Engineer: This site on a DUF6283 family protein from Glycomyces mixes exposed strand backbone, greasy side chains and charges. How does a minibinder replace the water there without stranding polar groups?
Target: MPHRTPPPSNDARAATDPEWVCEDPGGVWGVVRVDNAAGYRRTPCDTCPWRKDAPLGVFPDSVFESSRHTSVHQDWDGVIPNRFGCHSTAPGTGAKASLTCAGFLAVAGHENIGVRLSVLNGSIAPEALQPGDDWPELYSSYDEMAEANRAANAMKRGDR
Starting binder: QVKRERERSEWSKDSPEGKKYASLLLQAEAMLESGAHENSPEFKKLLRELQELQAKYPELKLVWIPVHVQ

Here is the predicted structure of the unmutated complex.
């Protein structure tokens, strides 16, 4: 088995080791928390999970469970909802900076108080909170996306 | 995984600063929904208080990016 921690990085943009890890049959997953994602993508990346045409079953259920707070308003519980980041810009991918996901902003940005405050202070354009004209079709909600992936994961386990 | 409950309880919802943060967020949401935030010195002060807590507790402003650890 390779090392359980992320390898040391020569990438000057690597921020931190994962905050916590979750184990699934497909490997060990974690979440990287990156301070002040300074920008956001203008269009969904090719593999954005918010796209209905994205491959299903890539991310384990535990990733969607841990990330739900970013995209579904819930009673305050002492933690501001983090923003959902674009996985193609995570530390270690060669990206210059980690970016907030365009699909997240378009579908769920209204549910994230931090995003709403960023629109008011001008750091996120109001147009980012809706899909563009030429975009691929997106899920209508986080929970729709999560359920599609949960169903695909269940089929891989043989639950049909 | 080793439990570190003391580390997590320092900024939990039950601490005085956790309760203050929750209260500030609820106030911000209410002001946004009612429009009371427009040209409001009270709203600007509220944002500064949120920013101060976020500076003290980095957990409050981070972007979540799932990664494969291998």
């Amino acid at each position: 088995m390779p090392h359980r921690t992320p390898p040391p990085s020569n990438d000057a943009r690597a921020a931190t080791d994962p905050e916590w890890v979750c184990e699934d049959p497909g490997g060990v997953w974690g979440v990287v928390r990156v301070d002040n994602a300074a920008g956001y993508r203008r269009t969904p990346c090719d593999t954005c999970p918010w796209r209905k045409d994205a491959p299903l079953g890539v991310f384990p259920d535990s990733v969607f469970e841990s990330s739900r707070h970013t995209s579904v308003h819930q009673d305050w519980d002492g933690v501001i909802p983090n923003r959902f980041g674009c996985h193609s810009t995570a530390p270690g991918t060669g990206a210059k900076a980690s970016l907030t996901c365009a699909g997240f902003l378009a579908v769920a940005g209204h549910e994230n108080i931090g995003v709403r405050l960023s629109v008011l202070n001008g750091s996120i354009a109001p147009e980012a909170l809706q899909p563009g004209d030429d975009w691929p079709e997106l899920y209508s909600s986080y929970d729709e996306m999560a359920e599609a992936n949960r169903a695909a994961n269940a089929m891989k386990r043989g639950d049909r | 995984q080793v439990k570190r409950e003391r580390e997590r309880s320092e900024w939990s919802k039950d601490s005085p600063e956790g309760k203050k943060y929750a209260s500030l967020l609820l106030q911000a949401e209410a002001m946004l929904e009612s429009g009371a935030h427009e040209n409001s010195p009270e709203f600007k002060k509220l944002l500064r208080e949120l920013q101060e807590l976020q500076a003290k507790y980095p957990e409050l402003k981070l972007v979540w990016i799932p990664v494969h650890v291998q």

Analyst: It begins by pairing its strand with target residues 28 to 34 and 83 to 85, while its first helix lies against target Ile113 and Arg116. Nothing here has been made or tested; all structures and binding effects are predictions.

Engineer: Take A22F/P66D/V69Y/Q70F. Binder Ala22 has no steady partner, Pro66 meets target Val63, Val69 meets target Val28 and Trp29, and Gln70 grazes target Met1. Would this candidate outcompete the start?

Analyst: No, it is predicted to lose, and its placement is uncertain. Aspartate may suit Pro66's nonpolar contact poorly, but the edits can't be separated.

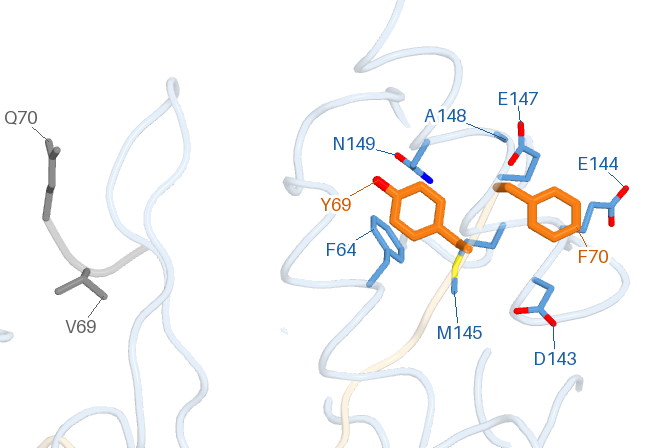
V69Y/Q70F overlaid on the earlier pose near target Phe64 and Glu144, with old side chains gray, new ones orange and target residues blue. The close-ups each come from a single predicted structure, whose polar contacts are dashed; the discussion ignores those that don't recur across predictions.

Engineer: Could L25Y/L32Y/V67T give a tighter hold? Binder Leu25 touches target Trp76 and Ile113, Leu32 target Arg116 and Leu120, and Val67 target Gly30 and Val32.

Analyst: No, a looser hold is predicted, without a reliable pose. Each edit brings a hydroxyl to a largely nonpolar contact, possibly making burial costlier.

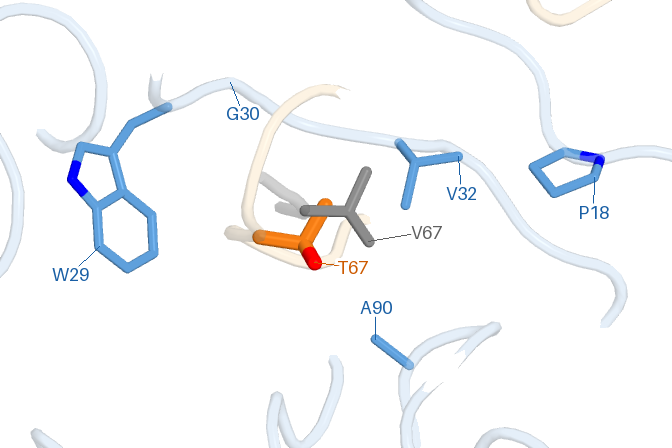
V67T near target Trp29, Gly30 and Val32.

Engineer: Binder Glu33, in the first helix, only brushes target Arg116. Which way does affinity move with E33D?

Analyst: Upward, in the prediction, so this becomes the best design so far. Asp33 forms a salt bridge with that arginine; its shorter side chain probably positions the charge better.

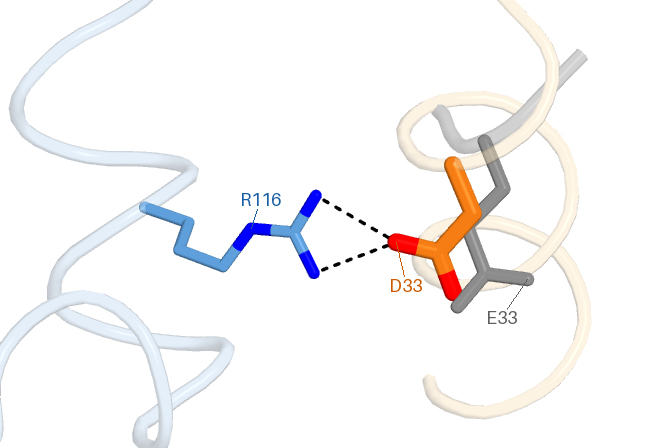
E33D beside target Arg116.

Engineer: In R4E/L25Q/L50Q/P66R, binder Arg4 starts out free, Leu25 touches target Trp76, Pro81 and Ile113, Leu50 grazes target Leu117, and Pro66 meets target Phe59, Val63, Phe84 and His87. Does it bind more tightly than the best design so far?

Analyst: No, it is predicted to bind far less tightly, with no dependable pose. Polar groups at two hydrophobic contacts, binder 25 and 66, are plausible causes.

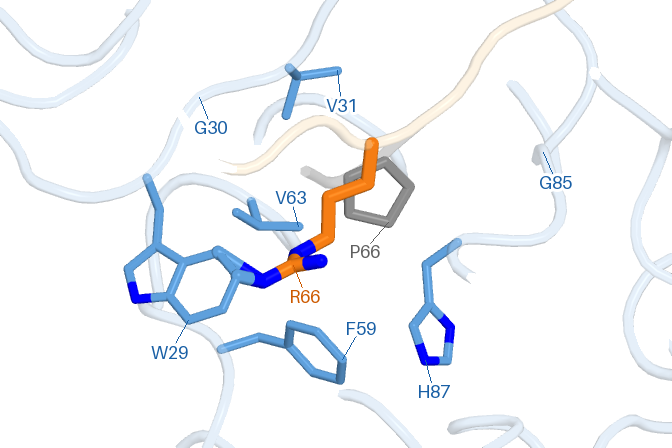
P66R near target Phe59, Val63 and His87.

Engineer: Say whether R4V/L25F/L32D/L62Q raises binding. Binder Arg4 and Leu25 sit as before, Leu32 touches target Arg116, and Leu62 lies along target Arg33 to Asp35.

Analyst: It doesn't; predicted binding falls. Gln62 gains hydrogen bonds to target Asp35 and Arg83's backbone, but Asp32 has no steady partner and Phe25 misses target Pro81. Lost helix packing may outweigh the new bonds.

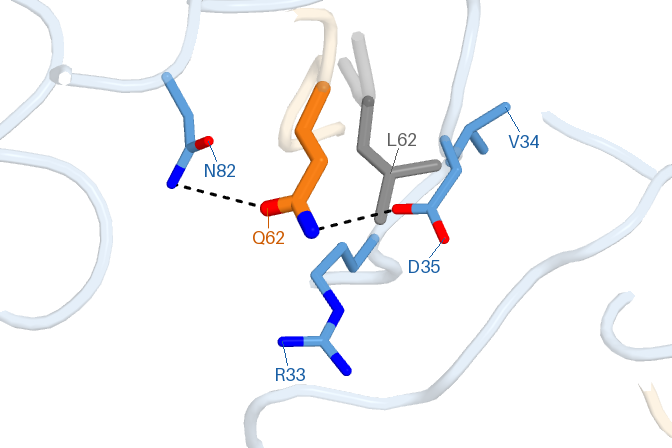
L62Q near target Arg33, Asp35 and Asn82.

Engineer: Would R6H/L32Y/D33S/L50I outcompete the best design so far? Binder Arg6 is free, Leu32 and Asp33 engage target Arg116, and Leu50 skims target Leu117.

Analyst: No, it is expected to lose heavily, and its pose is unresolved. Serine cannot form Asp33's salt bridge, which likely contributes.

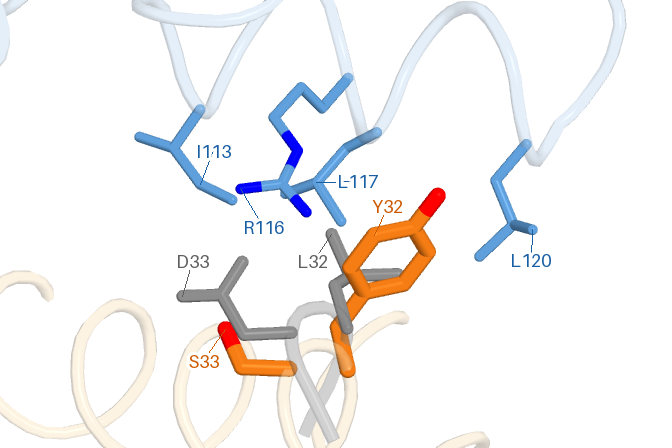
L32Y/D33S overlaid on the earlier pose near target Arg116 and Leu120.

Engineer: Could E59N/L62M/V63N tighten the hold? Binder Glu59 grazes target Arg33, Ile80 and Asn82, Leu62 follows target Arg33 to Asp35, and Val63 pairs with target Val34 beside Asn36 and Arg83.

Analyst: Yes, a tighter hold is predicted, and all three carry forward. Asn59's backbone bonds to target Arg33, Met62 pairs with target Arg83's backbone, and Asn63 hydrogen-bonds to target Ser98 and Thr100. These polar matches plausibly help, though no edit is isolated.

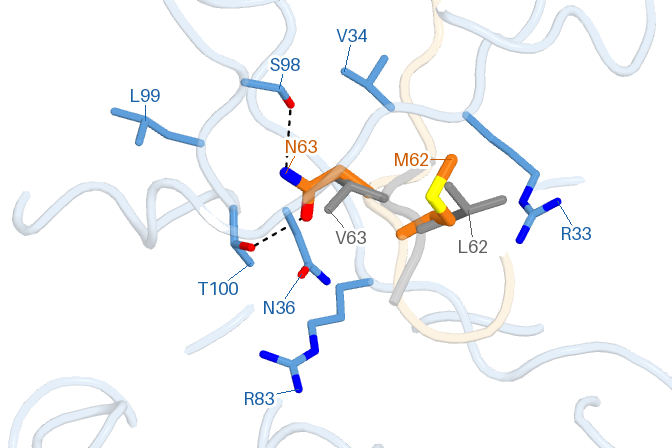
V63N/L62M near target Arg33, Ser98 and Thr100.

Engineer: Where does affinity go with W64L/I65F/V69Y? Binder Trp64 nestles among target Val31, Arg33, His69 and Thr70 and hydrogen-bonds to Ser67. Ile65 touches target Gly85, His87 and Ala90; Val69, target Trp20, Val28 and Trp29.

Analyst: Downward, as modelled, and the pose shifts. Phe65 reaches more of the target, but Leu64 loses target Ser67 and His69, and Tyr69 loses target Trp29. Leucine probably underfills the tryptophan's space.

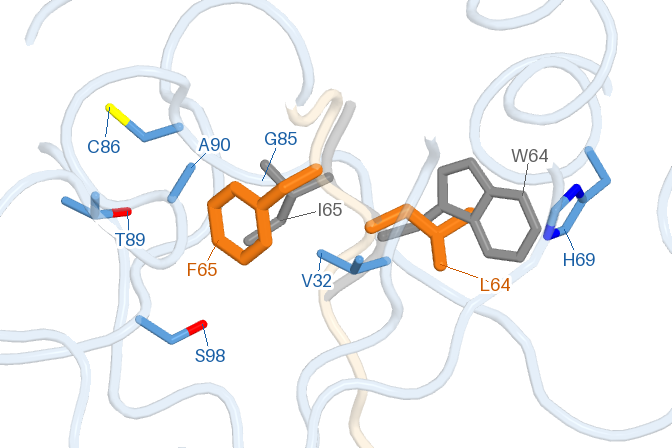
W64L/I65F near target His69, Gly85 and Ala90.

Engineer: Binder Glu29 hydrogen-bonds to target His73, touches Ile113 and forms a salt bridge with Arg116. Does E29F bind more tightly?

Analyst: No, far less tightly, by prediction. Phe29 still touches target His73 and Ile113 but makes neither polar bond, suggesting that nonpolar contact cannot substitute for them.

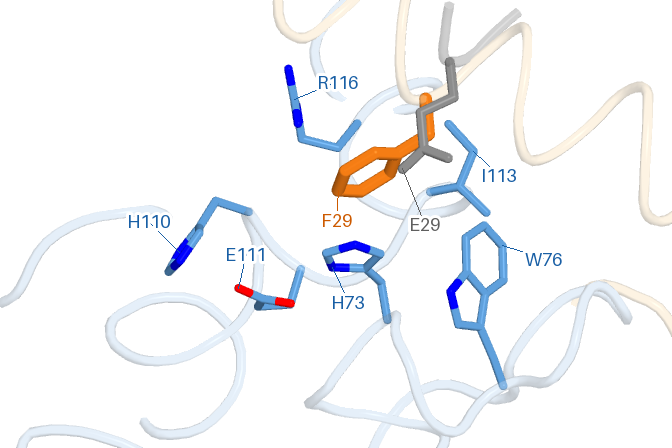
E29F near target His73, Ile113 and Arg116.

Engineer: Binder Val67 rests against target Trp20 and Val32 while pairing with Gly30. Say whether V67Q raises binding.

Analyst: It doesn't; computed binding drops sharply. Gln67 keeps those contacts and adds a hydrogen bond to target Pro91's backbone, while binder Glu29 loses its salt bridge. Burying an amide and giving up valine's preference for strands may cost more than the bond returns.

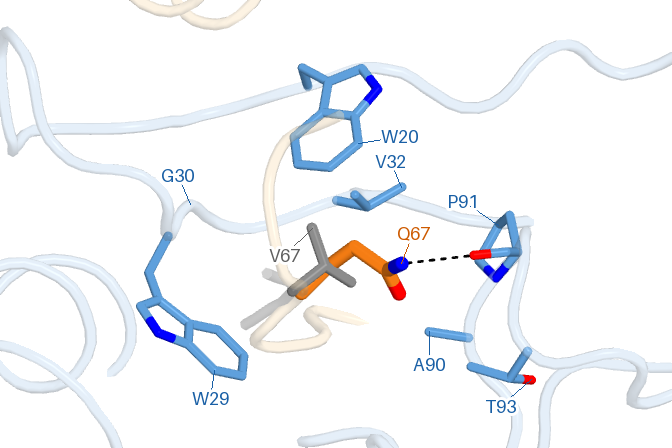
V67Q near target Trp20, Val32 and Pro91.

Engineer: Would K13E/A22I/I65V/V69L outcompete the best design so far? Binder Lys13 touches target Gly78, Ala22 is free, Ile65 meets target Gly85, His87 and Ala90, and Val69 meets target Trp20, Val28 and Trp29.

Analyst: Yes, it is predicted to win, and the set is kept. Glu13 hydrogen-bonds to target Ile80's backbone, Ile22 covers target Gly78 to Ile80, Val65 meets target Val34 and Ala90, and Leu69 adds target Gly27. Gripping the Ile80 loop may drive the gain, despite losing the Glu29 salt bridge.

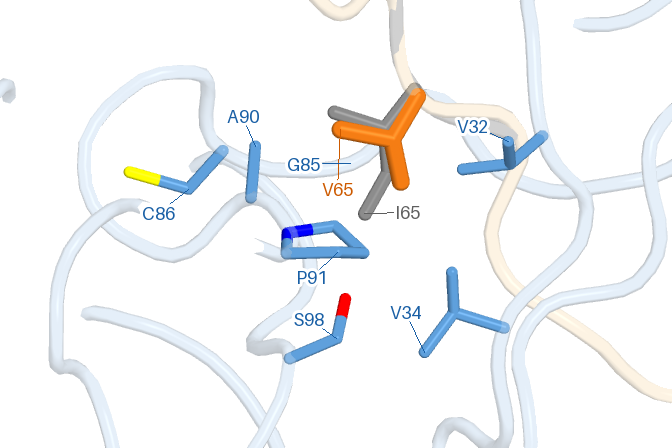
I65V near target Val32, Val34 and Ala90.

Engineer: Could E13D/L32P/L60P/L69F strengthen the hold? Binder Glu13 holds target Val79 and Ile80, Leu32 touches target Arg116 and Leu120, Leu60 brushes target Ile80, and Leu69 meets target Trp20 and Gly27 to Trp29.

Analyst: No, the predicted hold is much looser, in a shifted pose. Asp13 and Pro32 lack steady partners, and Phe69 leaves target Trp20. Aspartate may be too short, and proline probably distorts the helix.

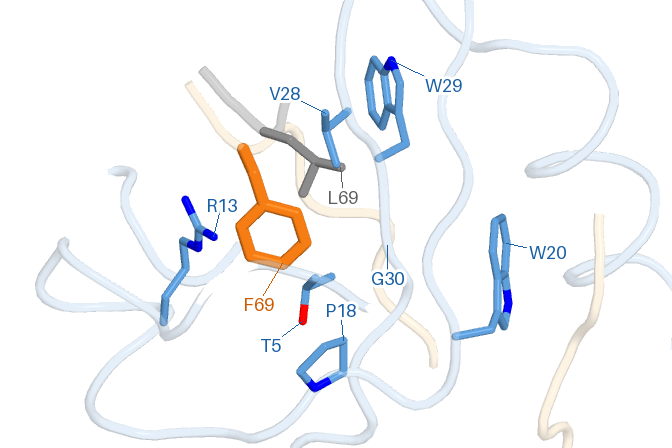
L69F near target Pro18, Trp20 and Trp29.

Engineer: Binder Lys3, in a loop, has no lasting contact. Which direction does affinity take with K3R?

Analyst: Predicted affinity stays about put, so Lys3 remains. Arg3 only skims target Trp20 and Val21, probably too lightly to matter.

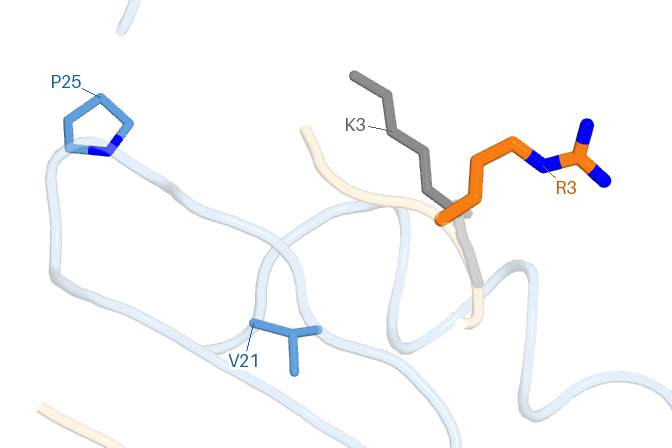
K3R near target Val21 and Pro25.

Engineer: Does R4Y/E29D/W64E bind more tightly? Binder Arg4 is free, Glu29 engages target His73 and Ile113, and Trp64 spans target Val31, Ser66, Ser67 and His69.

Analyst: No, less tightly in the prediction. Asp29 keeps its partners and bridges to target Arg116. Glu64 bridges to target Arg33 and hydrogen-bonds to His69 and Asn82, but loses Val31 and both serines. Those bonds apparently don't replace the broad ring, though the edits are confounded.

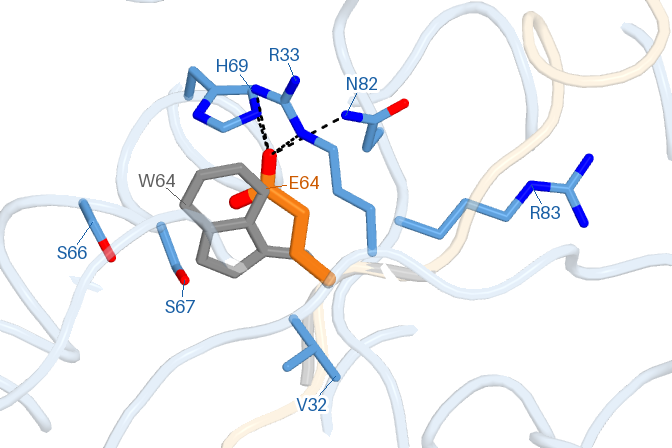
W64E near target Arg33, His69 and Asn82.

Engineer: Say whether R4I/E5L/P66N raises binding. Binder Arg4 and Glu5 have no steady partners; Pro66 sits against target Phe59 and Val63.

Analyst: It doesn't; predicted binding falls steeply, and no trustworthy pose emerges. As with aspartate and arginine, losing proline's rigid, nonpolar ring is a suspect, but never in isolation.

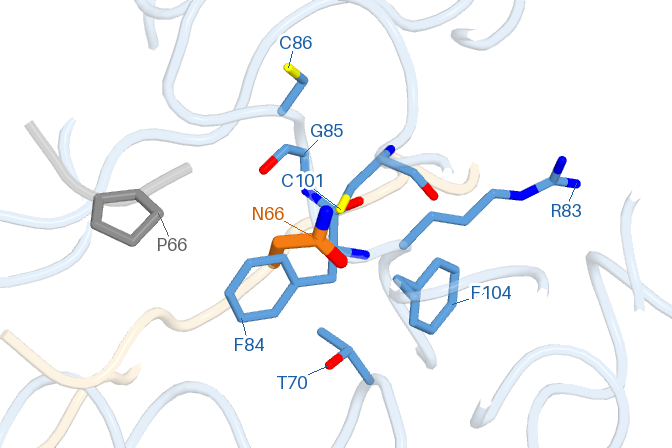
P66N overlaid on the earlier pose near target Phe84 and Gly85.

Engineer: Would E13R/L32S/L50E/Q51H outcompete the best design so far? Binder Glu13 bonds to target Ile80, Leu32 touches target Arg116 and Leu120, and Leu50 and Gln51 graze target Leu117 and Asn121, respectively.

Analyst: No, it is predicted to lose by a wide margin. Glu50 settles against target Leu117, but Arg13 and His51 have no steady contact and Ser32 makes only glancing ones. Weakening both the loop and helix contacts probably hurts.

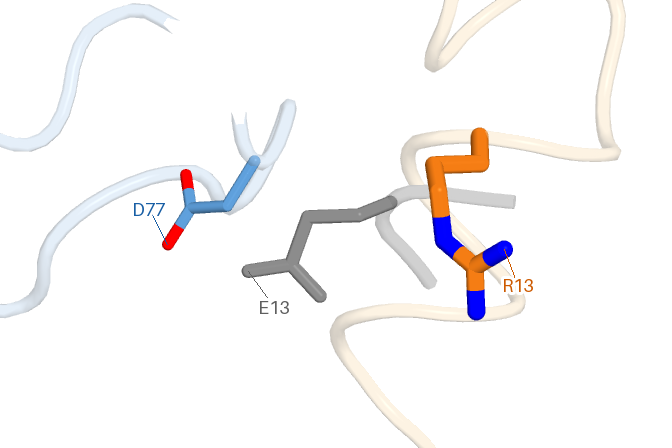
E13R near target Asp77, with the old binder overlaid on the new pose.

Engineer: Binder Tyr57, in a loop, has no steady partner. Could Y57F tighten the hold?

Analyst: No, the modelled hold stays similar, and Tyr57 stays. Phe57 also makes no lasting contact, so the hydroxyl seems unimportant.

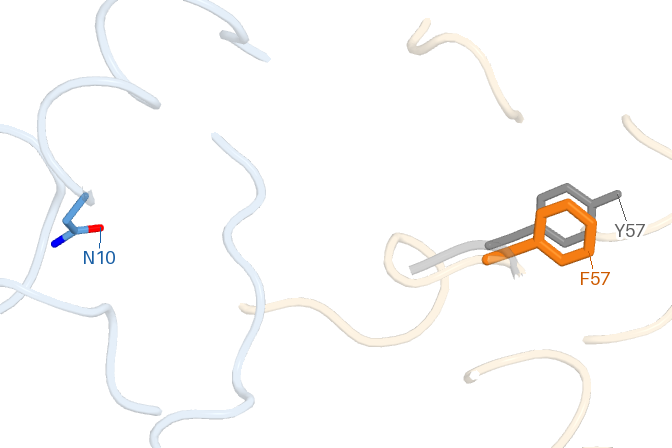
Y57F near target Asn10.

Engineer: Which design comes out best overall?

Analyst: The one combining E33D, E59N/L62M/V63N and K13E/A22I/I65V/V69L. It is predicted to bind far better than the start, with a confidently modelled interface.
Final binder: QVKRERERSEWSEDSPEGKKYISLLLQAEAMLDSGAHENSPEFKKLLRELQELQAKYPNLKMNWVPVHLQ

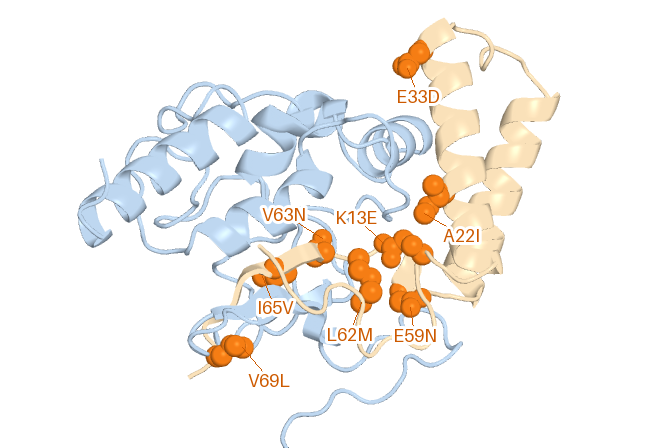
The final complex, target pale blue and binder pale orange, with side chains that differ from the start as orange spheres.

Engineer: What does this target want from a binder?

Analyst: The predictions favor a backbone-paired strand with Asn63 reaching target Ser98 and Thr100, a broad Trp64, rigid Pro66, and aliphatic side chains at binder 65, 67 and 69. In the first helix, they favor leucines at 25 and 32, an acid at 29 facing target His73, and Asp33 facing target Arg116. Binder Glu13 and Ile22 suit the target's Ile80 loop.

They disfavor phenylalanine at binder 29 and glutamine at 67, both seen as single edits. Less certainly, since these came in groups, they argue against replacing Trp64, Pro66 or the two helix leucines, or putting an aromatic ring at 69. An added hydrogen bond appears to pay only when the surrounding fit survives.